Student: What surface does this nanobody cover on its target, the ATP11 protein of Theileria annulata?

Tutor: A largely helical face, the neighboring strands and the C-terminal tail. All structures and binding outcomes here are computed, not measured.

Student: I number each chain sequentially, without an antibody scheme.

Target: MLLSGIRYSLNNIKLNDIMKLQLLKKLSSKDIIEIWKSKNNEKIYSTVMNSEKYMKIKTNSKICKNFIIPIKFNENYYNIFLQFNEKIILFTSLDYIHKFGIKNTNPIIYMTFYDELVKTHDLILLRTNILNNHLNKLQVINLIENTLKFYLDFNLFQWVKLFNLNPKQFNYKQYLNQNKHIFNI

Starting nanobody: QVQLQESGGGLVQAGGSLRLSCAASGRTFSLAAMGWFRQAPGKEREFVAAITWILGTTYDADSVKGRFAISRDNAKNTVYLQMNSLKPEDTAVYYCAATRGFYSPDTFRRADYWGQGTQVTVSS

Folding the sequences together gives this model.
Amino acid sequence: MLLSGIRYSLNNIKLNDIMKLQLLKKLSSKDIIEIWKSKNNEKIYSTVMNSEKYMKIKTNSKICKNFIIPIKFNENYYNIFLQFNEKIILFTSLDYIHKFGIKNTNPIIYMTFYDELVKTHDLILLRTNILNNHLNKLQVINLIENTLKFYLDFNLFQWVKLFNLNPKQFNYKQYLNQNKHIFNI
Amino acid sequence: QVQLQESGGGLVQAGGSLRLSCAASGRTFSLAAMGWFRQAPGKEREFVAAITWILGTTYDADSVKGRFAISRDNAKNTVYLQMNSLKPEDTAVYYCAATRGFYSPDTFRRADYWGQGTQVTVSS
């Protein structure tokens, strides 16, 4: 079930929607990366990934589409709920989902994987759009790094599998306690 | 479970350059970030630069911004600190550090793994 705010943003899921793909294909990987990273600003975080990591995330996210990542906020923490929808990751507050329901909850951040250059350049372009000021940029980068770590690392992915495939056996306190070093709590 | 091997320190004239290297070995897939701290005699250890493990996002301390650049060799689990326009106040022991969790440059101070340190001396 998609978060209600994301429907409009799904129009930008292809690289050609935001760049001239045919012109980009004529450039070297180095030039493409430089151009892509120049697009960073306060609300946009653009970076890249190699095919090995991307294929592992793609495989794992087909099986396990949902997860939660705690973020430290002052003396407390709160959970960010994430959902993979094809080549997009949607992020929102779990508290907002509980208060308003998933249909009435907009994403606060979304990240898009653009893989149109994987065969020609061995290059995946990533773009994170920050839709409000709920999290600062450092928190956003940590959220994304931790999300990807849980989908890439074999041992951490067991928590993701448990959450998606055996949710009744997912113990949040145990999850938090065993991964304190990752979340800095 | 992770070992850090530093190299590249030495003596250099003010205005000069050095490149520090830190090779990580062992269970490096578990890392969240690597970076550099420095400690001058009689001062507290201070953050210099860090790079995140998955996406390669970099952070620099204000005191070195524009002069130092951290980078990573994606294939070799090695981070580099390119140090340009060196000043006498950059004289310190430089420590490589790595952490399994990364919240902010300040929390990197409690990094899980540390190198032995390499001396950098900048003469006038």
């Amino acid at each position: 079930m998609l978060l209600s705010g994301i429907r409009y943003s799904l129009n930008n899921i292809k690289l050609n929607d935001i760049m001239k793909l045919q012109l980009l294909k004529k450039l070297s990987s180095k030039d493409i990366i430089e151009i892509w990273k120049s697009k960073n600003n306060e609300k946009i975080y653009s970076t890249v990934m190699n095919s090995e990591k991307y294929m592992k995330i793609k495989t794992n996210s087909k099986i396990c589409k949902n997860f939660i990542i705690p973020i430290k906020f002052n003396e407390n923490y709160y959970n960010i709920f994430l959902q993979f929808n094809e080549k997009i990751i949607l992020f929102t507050s779990l508290d907002y989902i509980h208060k308003f329901g998933i249909k009435n909850t907009n994403p606060i951040i979304y990240m898009t994987f653009y893989d149109e250059l994987v065969k020609t350049h061995d290059l995946i372009l990533l773009r994170t759009n920050i839709l409000n000021n709920h999290l600062n940029k450092l928190q956003v980068i940590n959220l994304i790094e931790n999300t990807l770590k849980f989908y890439l690392d074999f041992n951490l992915f067991q928590w993701v599998k448990l959450f998606n495939l055996n949710p009744k056996q997912f113990n949040y306190k145990q999850y938090l306690n065993q991964n304190k070093h990752i979340f800095n709590i | 479970q992770v070992q850090l091997q530093e190299s590249g320190g030495g003596l250099v004239q003010a205005g000069g350059s050095l490149r520090l290297s830190c090779a990580a070995s062992g269970r490096t897939f578990s890392l969240a970030a690597m970076g550099w701290f420095r400690q001058a005699p009689g001062k507290e250890r201070e953050f210099v630069a860090a790079i995140t493990w998955i996406l390669g996002t970099t952070y620099d301390a204000d005191s070195v911004k524009g002069r130092f650049a951290i980078s990573r060799d994606n294939a070799k689990n090695t981070v580099y600190l390119q140090m340009n326009s060196l000043k006498p106040e950059d004289t310190a022991v430089y420590y490589c550090a790595a952490t399994r969790g990364f919240y902010s440059p300040d929390t990197f101070r409690r990094a899980d793994y540390w190198g032995q340190g390499t001396q950098v001396t900048v003469s006038s």

Round one combines L31I, L55V and G101R. What do the old residues touch?

Tutor: Leu55 in CDR2 rests against target Tyr45, Thr47, Ile144, Glu145 and Leu148, and its backbone hydrogen-bonds to Glu145. Leu31 in CDR1 grazes target Lys149, and Gly101 in CDR3 grazes His181 and Ile182. The predicted loss is large, with no reliable pose. Valine may underfill leucine's site, but any replacement could be responsible.

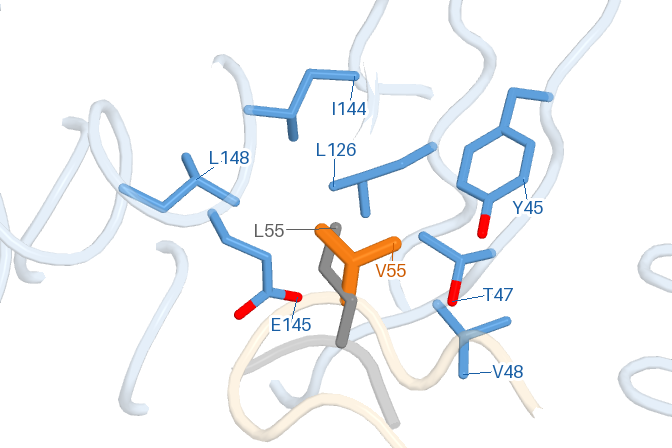
L55V near target Tyr45, Thr47 and Leu148, with the old side chain gray, the new one orange and target residues blue. Only one of the repeated predictions is pictured each time, with dashes for its possible hydrogen bonds; the text counts only contacts that most of the models share.

Student: What about L55F, Y59H and R100K?

Tutor: Besides Leu55, these replace Tyr59, lying against target Leu138, and Arg100, against target His181. The variant ranks far worse and has no dependable pose. Three contacts change together, so the cause is unresolved.

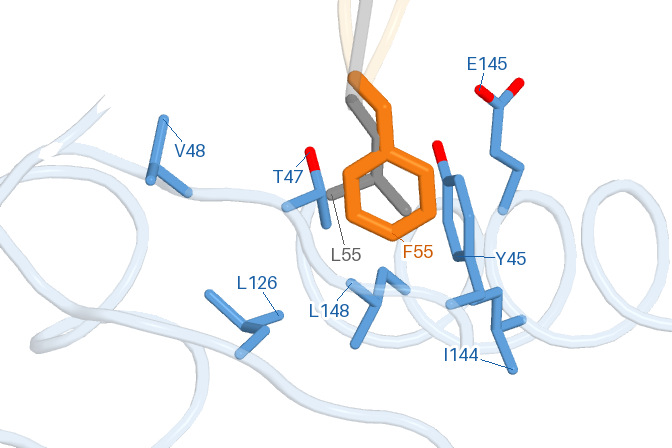
L55F beside target Tyr45, Ile144 and Leu148.

Student: And S30V alone?

Tutor: Ser30's backbone hydrogen-bonds to target Lys149. Predicted binding is weaker. The bond survives, so contacts don't explain it; perhaps a branched side chain suits this loop poorly.

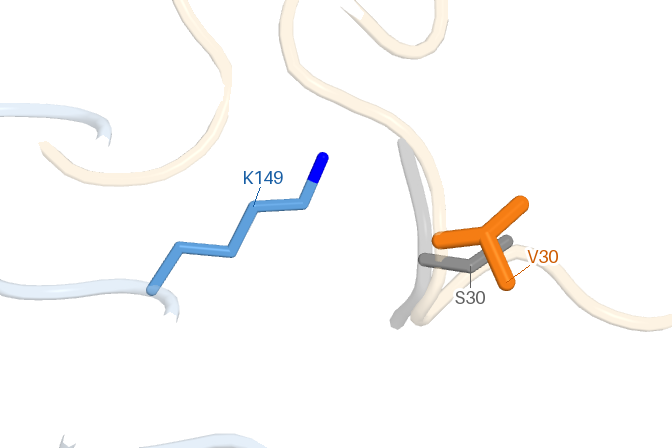
S30V beside target Lys149.

Student: How does W53R fare?

Tutor: Trp53 in CDR2 only brushes target Lys53 and Glu145. The replacement brings a predicted gain and becomes the baseline. Arg53 merely grazes Glu145, while binder Phe102 settles against target Asn142 and Asn184, and Tyr103 leaves Asn184. Positive charge near the glutamate may help, though no salt bridge appears.

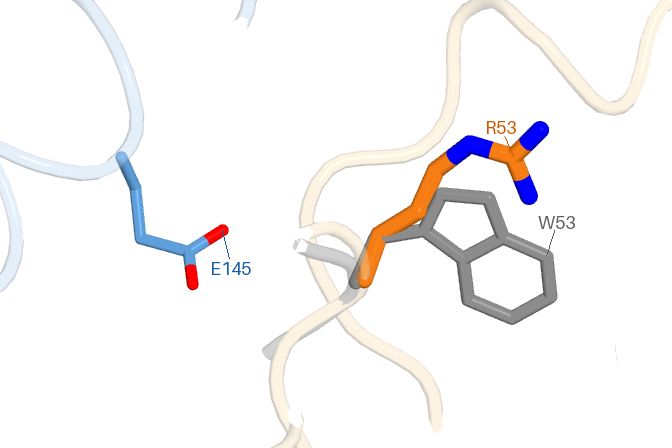
W53R near target Glu145.

Student: What happens with F102G?

Tutor: It removes the ring lying on target Asn142 and Asn184. Predicted binding is about unchanged, so the baseline stays. Gly102 hardly reaches Asn142, and the backbone bonds from Gly101 to target His181 and Tyr103 to Asn142 disappear. Tyr103 gains contact with target Ile141, possibly compensating.

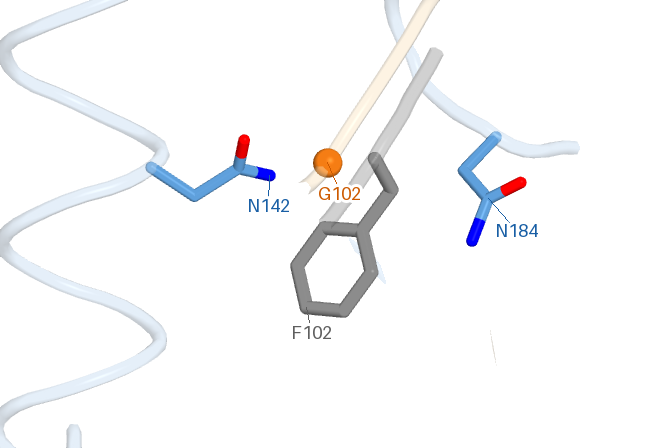
F102G with target Asn142 and Asn184.

Student: And R109P?

Tutor: Arg109 in CDR3 has no lasting target contact. The variant ranks worse. Proline makes none either, but Phe102 loses target Asn184, suggesting that its restricted backbone shifts the loop.

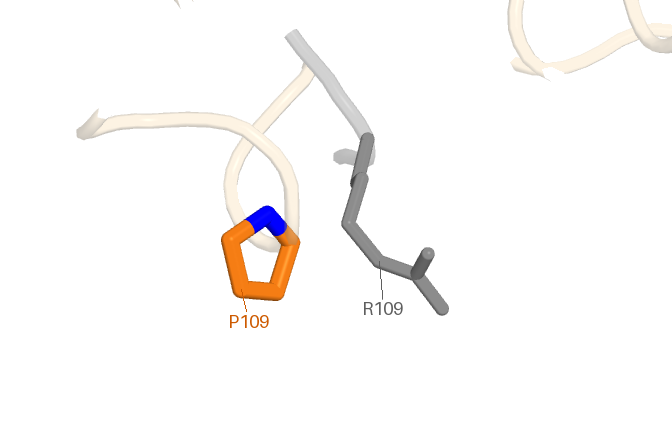
R109P, with no target residue close enough to draw.

Student: Suppose we combine A32G, F102L and Y103F.

Tutor: Ala32 in CDR1 skims target Glu145 and Lys149, Phe102 rests on Asn142 and Asn184, and Tyr103's backbone bonds to Asn142. This is predicted to bind worse. Leu102 keeps only Asn142 and Phe103 lacks the bond, although Ile54 and Arg100 gain contacts with target Lys149. A looser CDR3 may outweigh those additions.

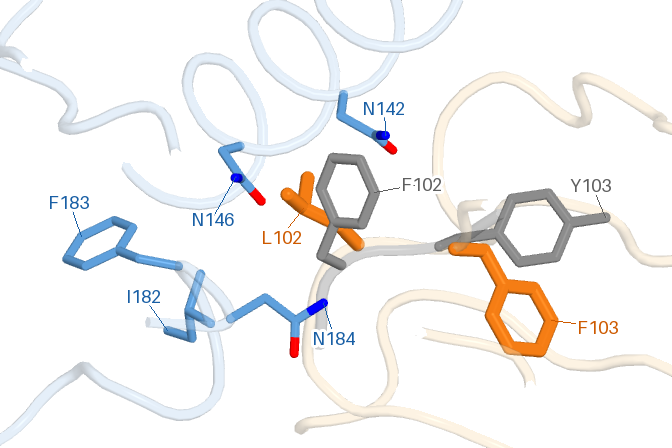
F102L and Y103F near target Asn142 and Asn184.

Student: What does T107K do?

Tutor: Thr107 in CDR3 has no persistent partner on the target. The result is a predicted loss. Lys107 lands near target Lys72, and Phe102 loses Asn184, so repulsion may disturb the loop in this setting.

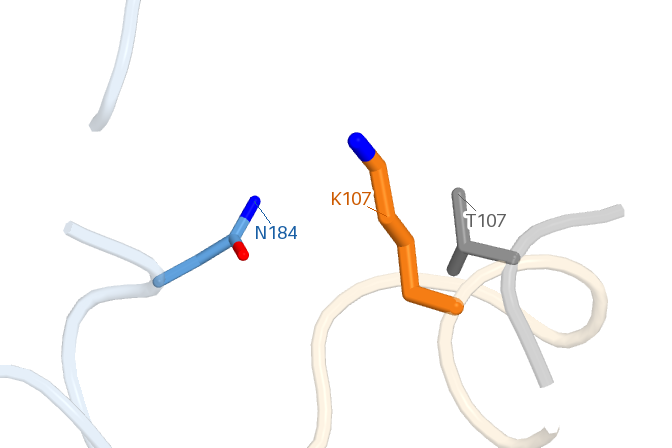
T107K near target Asn184.

Student: And A32G by itself?

Tutor: Ala32 lightly touches target Glu145 and Lys149. Without its methyl group, the design ranks worse. Those touches persist and Arg100's backbone gains a bond to Lys149, so contacts leave this unexplained.

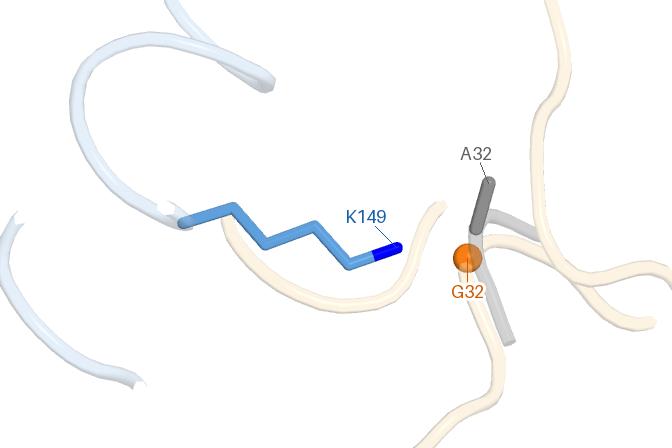
A32G near target Lys149.

Student: What if A32G comes with G56D and R109P?

Tutor: Like Ala32, Gly56 in CDR2 grazes target Glu145, while Arg109 has no steady contact. The variant ranks about level, leaving the baseline in place. Ile54 gains target Lys149, and Phe102 gains Phe183 and a backbone bond to Asn184. Since the other replacements each lose alone, Asp56 may offset them, though it hardly touches the target.

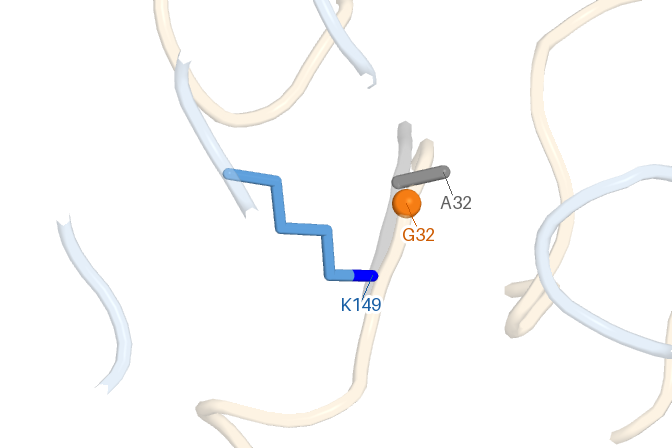
A32G, from the three-replacement variant, near target Lys149.

Student: How about S30Y, L55Y and F102Y?

Tutor: Ser30 bonds to target Lys149 and Phe102 lies on Asn142 and Asn184. Leu55 now nestles among target Tyr45, Thr47, Leu126, Glu145 and Leu148. Predicted binding is far weaker, with no trustworthy pose. Crowding is plausible, but this round cannot locate it.

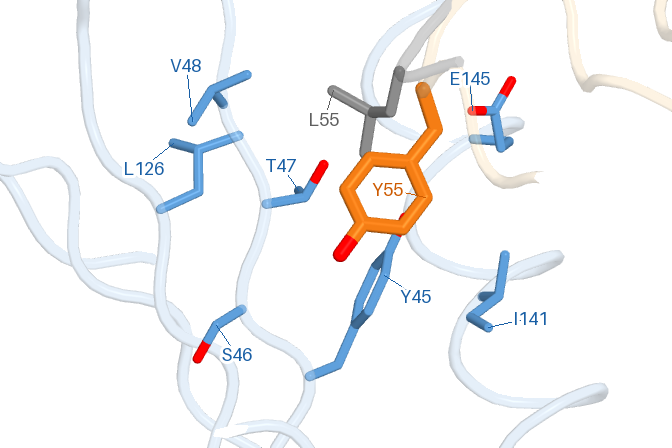
L55Y laid onto the earlier design's pose, near target Tyr45, Leu126 and Glu145.

Student: What of F29L, S30I and L31R in CDR1?

Tutor: Phe29 brushes target Lys149 and Asp153, Ser30 bonds to Lys149, and Leu31 grazes it. The combination ranks worse. Leu29 and Ile30 hold no steady contact, and Arg31 scarcely reaches Asp153. Binder Arg53 and Ile54 gain contacts, apparently too little to make up for CDR1's loosening.

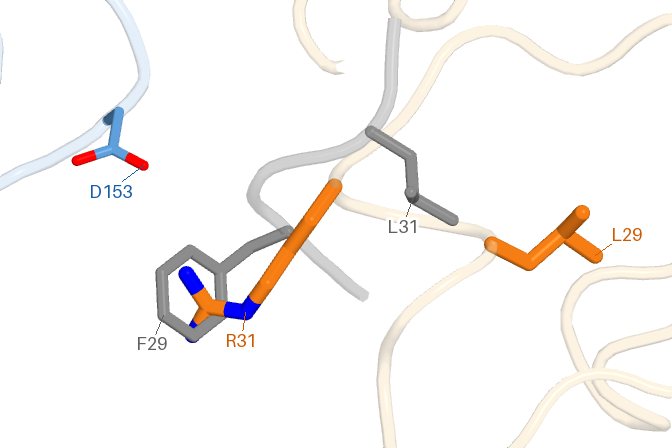
L31R and F29L near target Asp153.

Student: And L55Y alone?

Tutor: Leu55 occupies the largely nonpolar site around target Leu126 and Leu148. The predicted loss is large, and no credible pose emerges. This replacement alone therefore suffices, probably because the site fits leucine more closely than a bulky, hydroxyl-bearing ring.

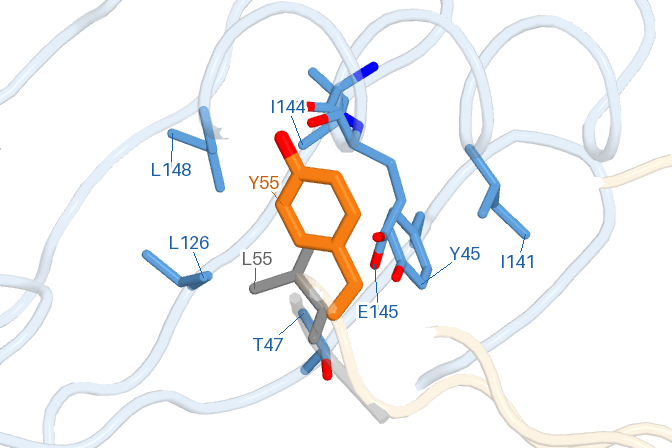
L55Y laid onto the earlier design's pose, among target Thr47, Leu126 and Leu148.

Student: What about A32P, T52S and R100P?

Tutor: Ala32 skims target Glu145 and Lys149, Thr52 touches and hydrogen-bonds to Glu145, and Arg100 leans on His181. The design is predicted to bind far worse, without a reliable pose. Prolines could distort both loops, and serine lacks threonine's methyl, but their effects are inseparable.

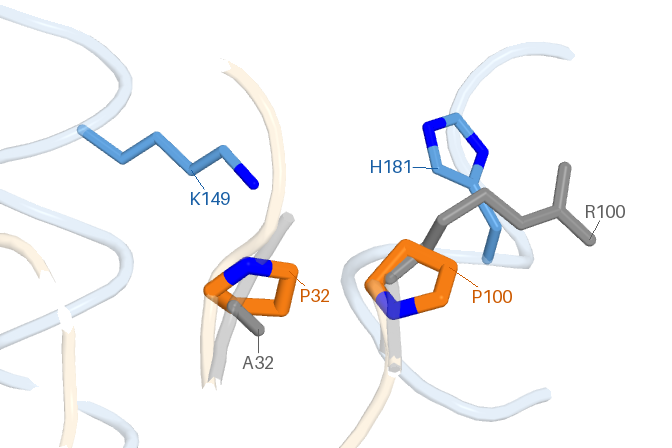
R100P and A32P near target Lys149 and His181.

Student: And A32G and G56D together with F102L?

Tutor: Ala32 and Gly56 only skim the target around Glu145, while Phe102 lies on Asn142 and Asn184. This ranks better, and all three enter the baseline. Leu102 contacts target Asn142, Glu145 and Asn146, and its backbone bonds to Asn184. Ile54 gains Lys149 and Thr107 gains Asn184, while Leu55 stops packing against Glu145. Leucine may fit more snugly between helix and tail. Asp56 has no steady contact, so any help from it is presumably indirect.

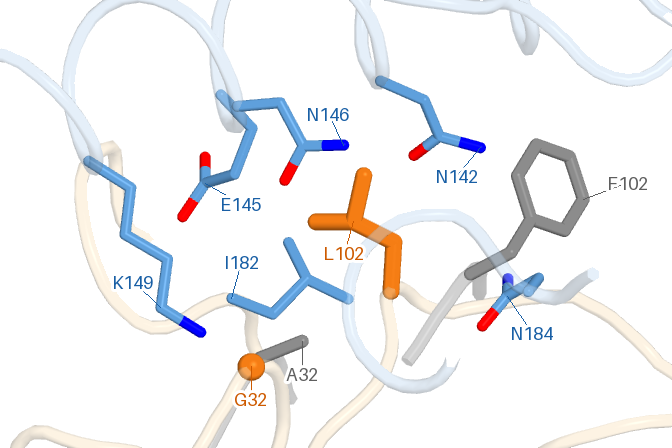
F102L and A32G with target Asn142, Glu145, Lys149 and Asn184.

Student: From there, what do S30G, Y103F and T107K do?

Tutor: The backbones of Ser30 and Tyr103 bond to target Lys149 and Asn142 respectively, and Thr107 rests on Asn184. Predicted binding is stronger, so this becomes the baseline. The new residues only graze the target: Gly30 at Lys149, Phe103 at Leu138 and Lys107 at Ile185. Leu102 trades Asn146 for Ile141 and pairs backbone to backbone with Asn184. Thr57 takes over packing on target Tyr45 from Leu55, and Leu31 loses a bond to Lys149. The benefit may come from reseating the loops, with no single replacement earning the credit.

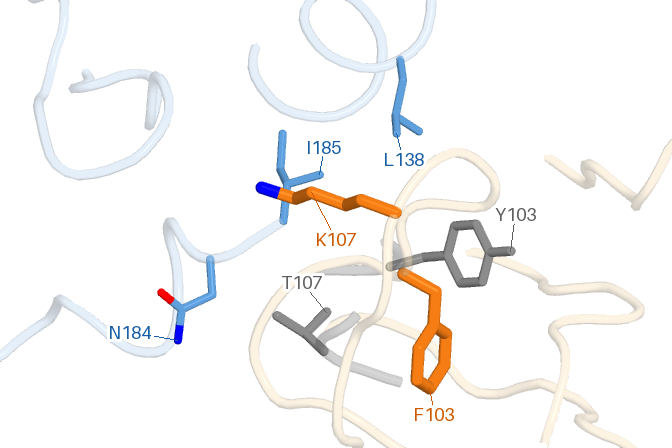
Y103F and T107K near target Leu138, Asn184 and Ile185.

Student: Which design is best overall?

Tutor: That one, carrying S30G, A32G, W53R, G56D, F102L, Y103F and T107K. It is predicted to bind far better than the start, with a confidently modelled interface.

Final nanobody: QVQLQESGGGLVQAGGSLRLSCAASGRTFGLGAMGWFRQAPGKEREFVAAITRILDTTYDADSVKGRFAISRDNAKNTVYLQMNSLKPEDTAVYYCAATRGLFSPDKFRRADYWGQGTQVTVSS

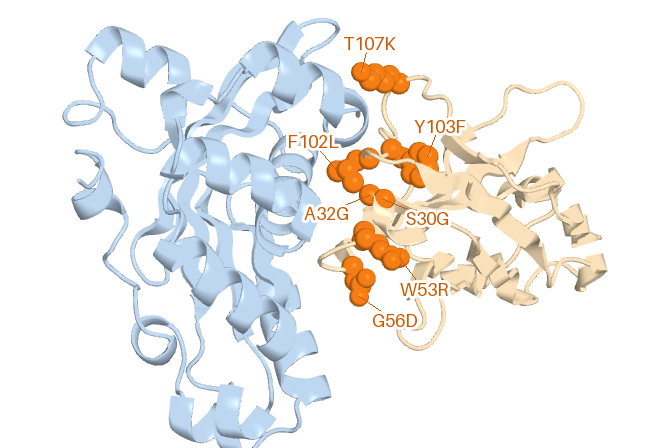
The final complex, with the target pale blue, the binder pale orange and side chains differing from the start as orange spheres.

Student: So what does this target want from a binder?

Tutor: The predictions favor a CDR2 anchored around target Glu145, which hydrogen-bonds to Thr52 and the backbones of Ile54 and Leu55. Keep leucine at 55, against target Thr47, Met49, Leu126 and Leu148: every variant replacing it loses its pose, though only tyrosine is tested alone. Arginine is favored over tryptophan at binder position 53. Thr57 supplies a hydroxyl near target Tyr45, and Tyr59 covers Leu138.

In CDR3, the favored arrangement has Arg100 against target His181, Leu102 on Ile141 and Asn142, and the backbones of Gly101 and Leu102 bonded to His181 and Asn184. Ser104 and Arg109 cover target Ile185.

Avoid bulky or branched residues at binder position 30, and be wary of loop prolines. Judge replacements in context, too: A32G and T107K each bring a predicted loss alone, yet both belong to the best-ranked design.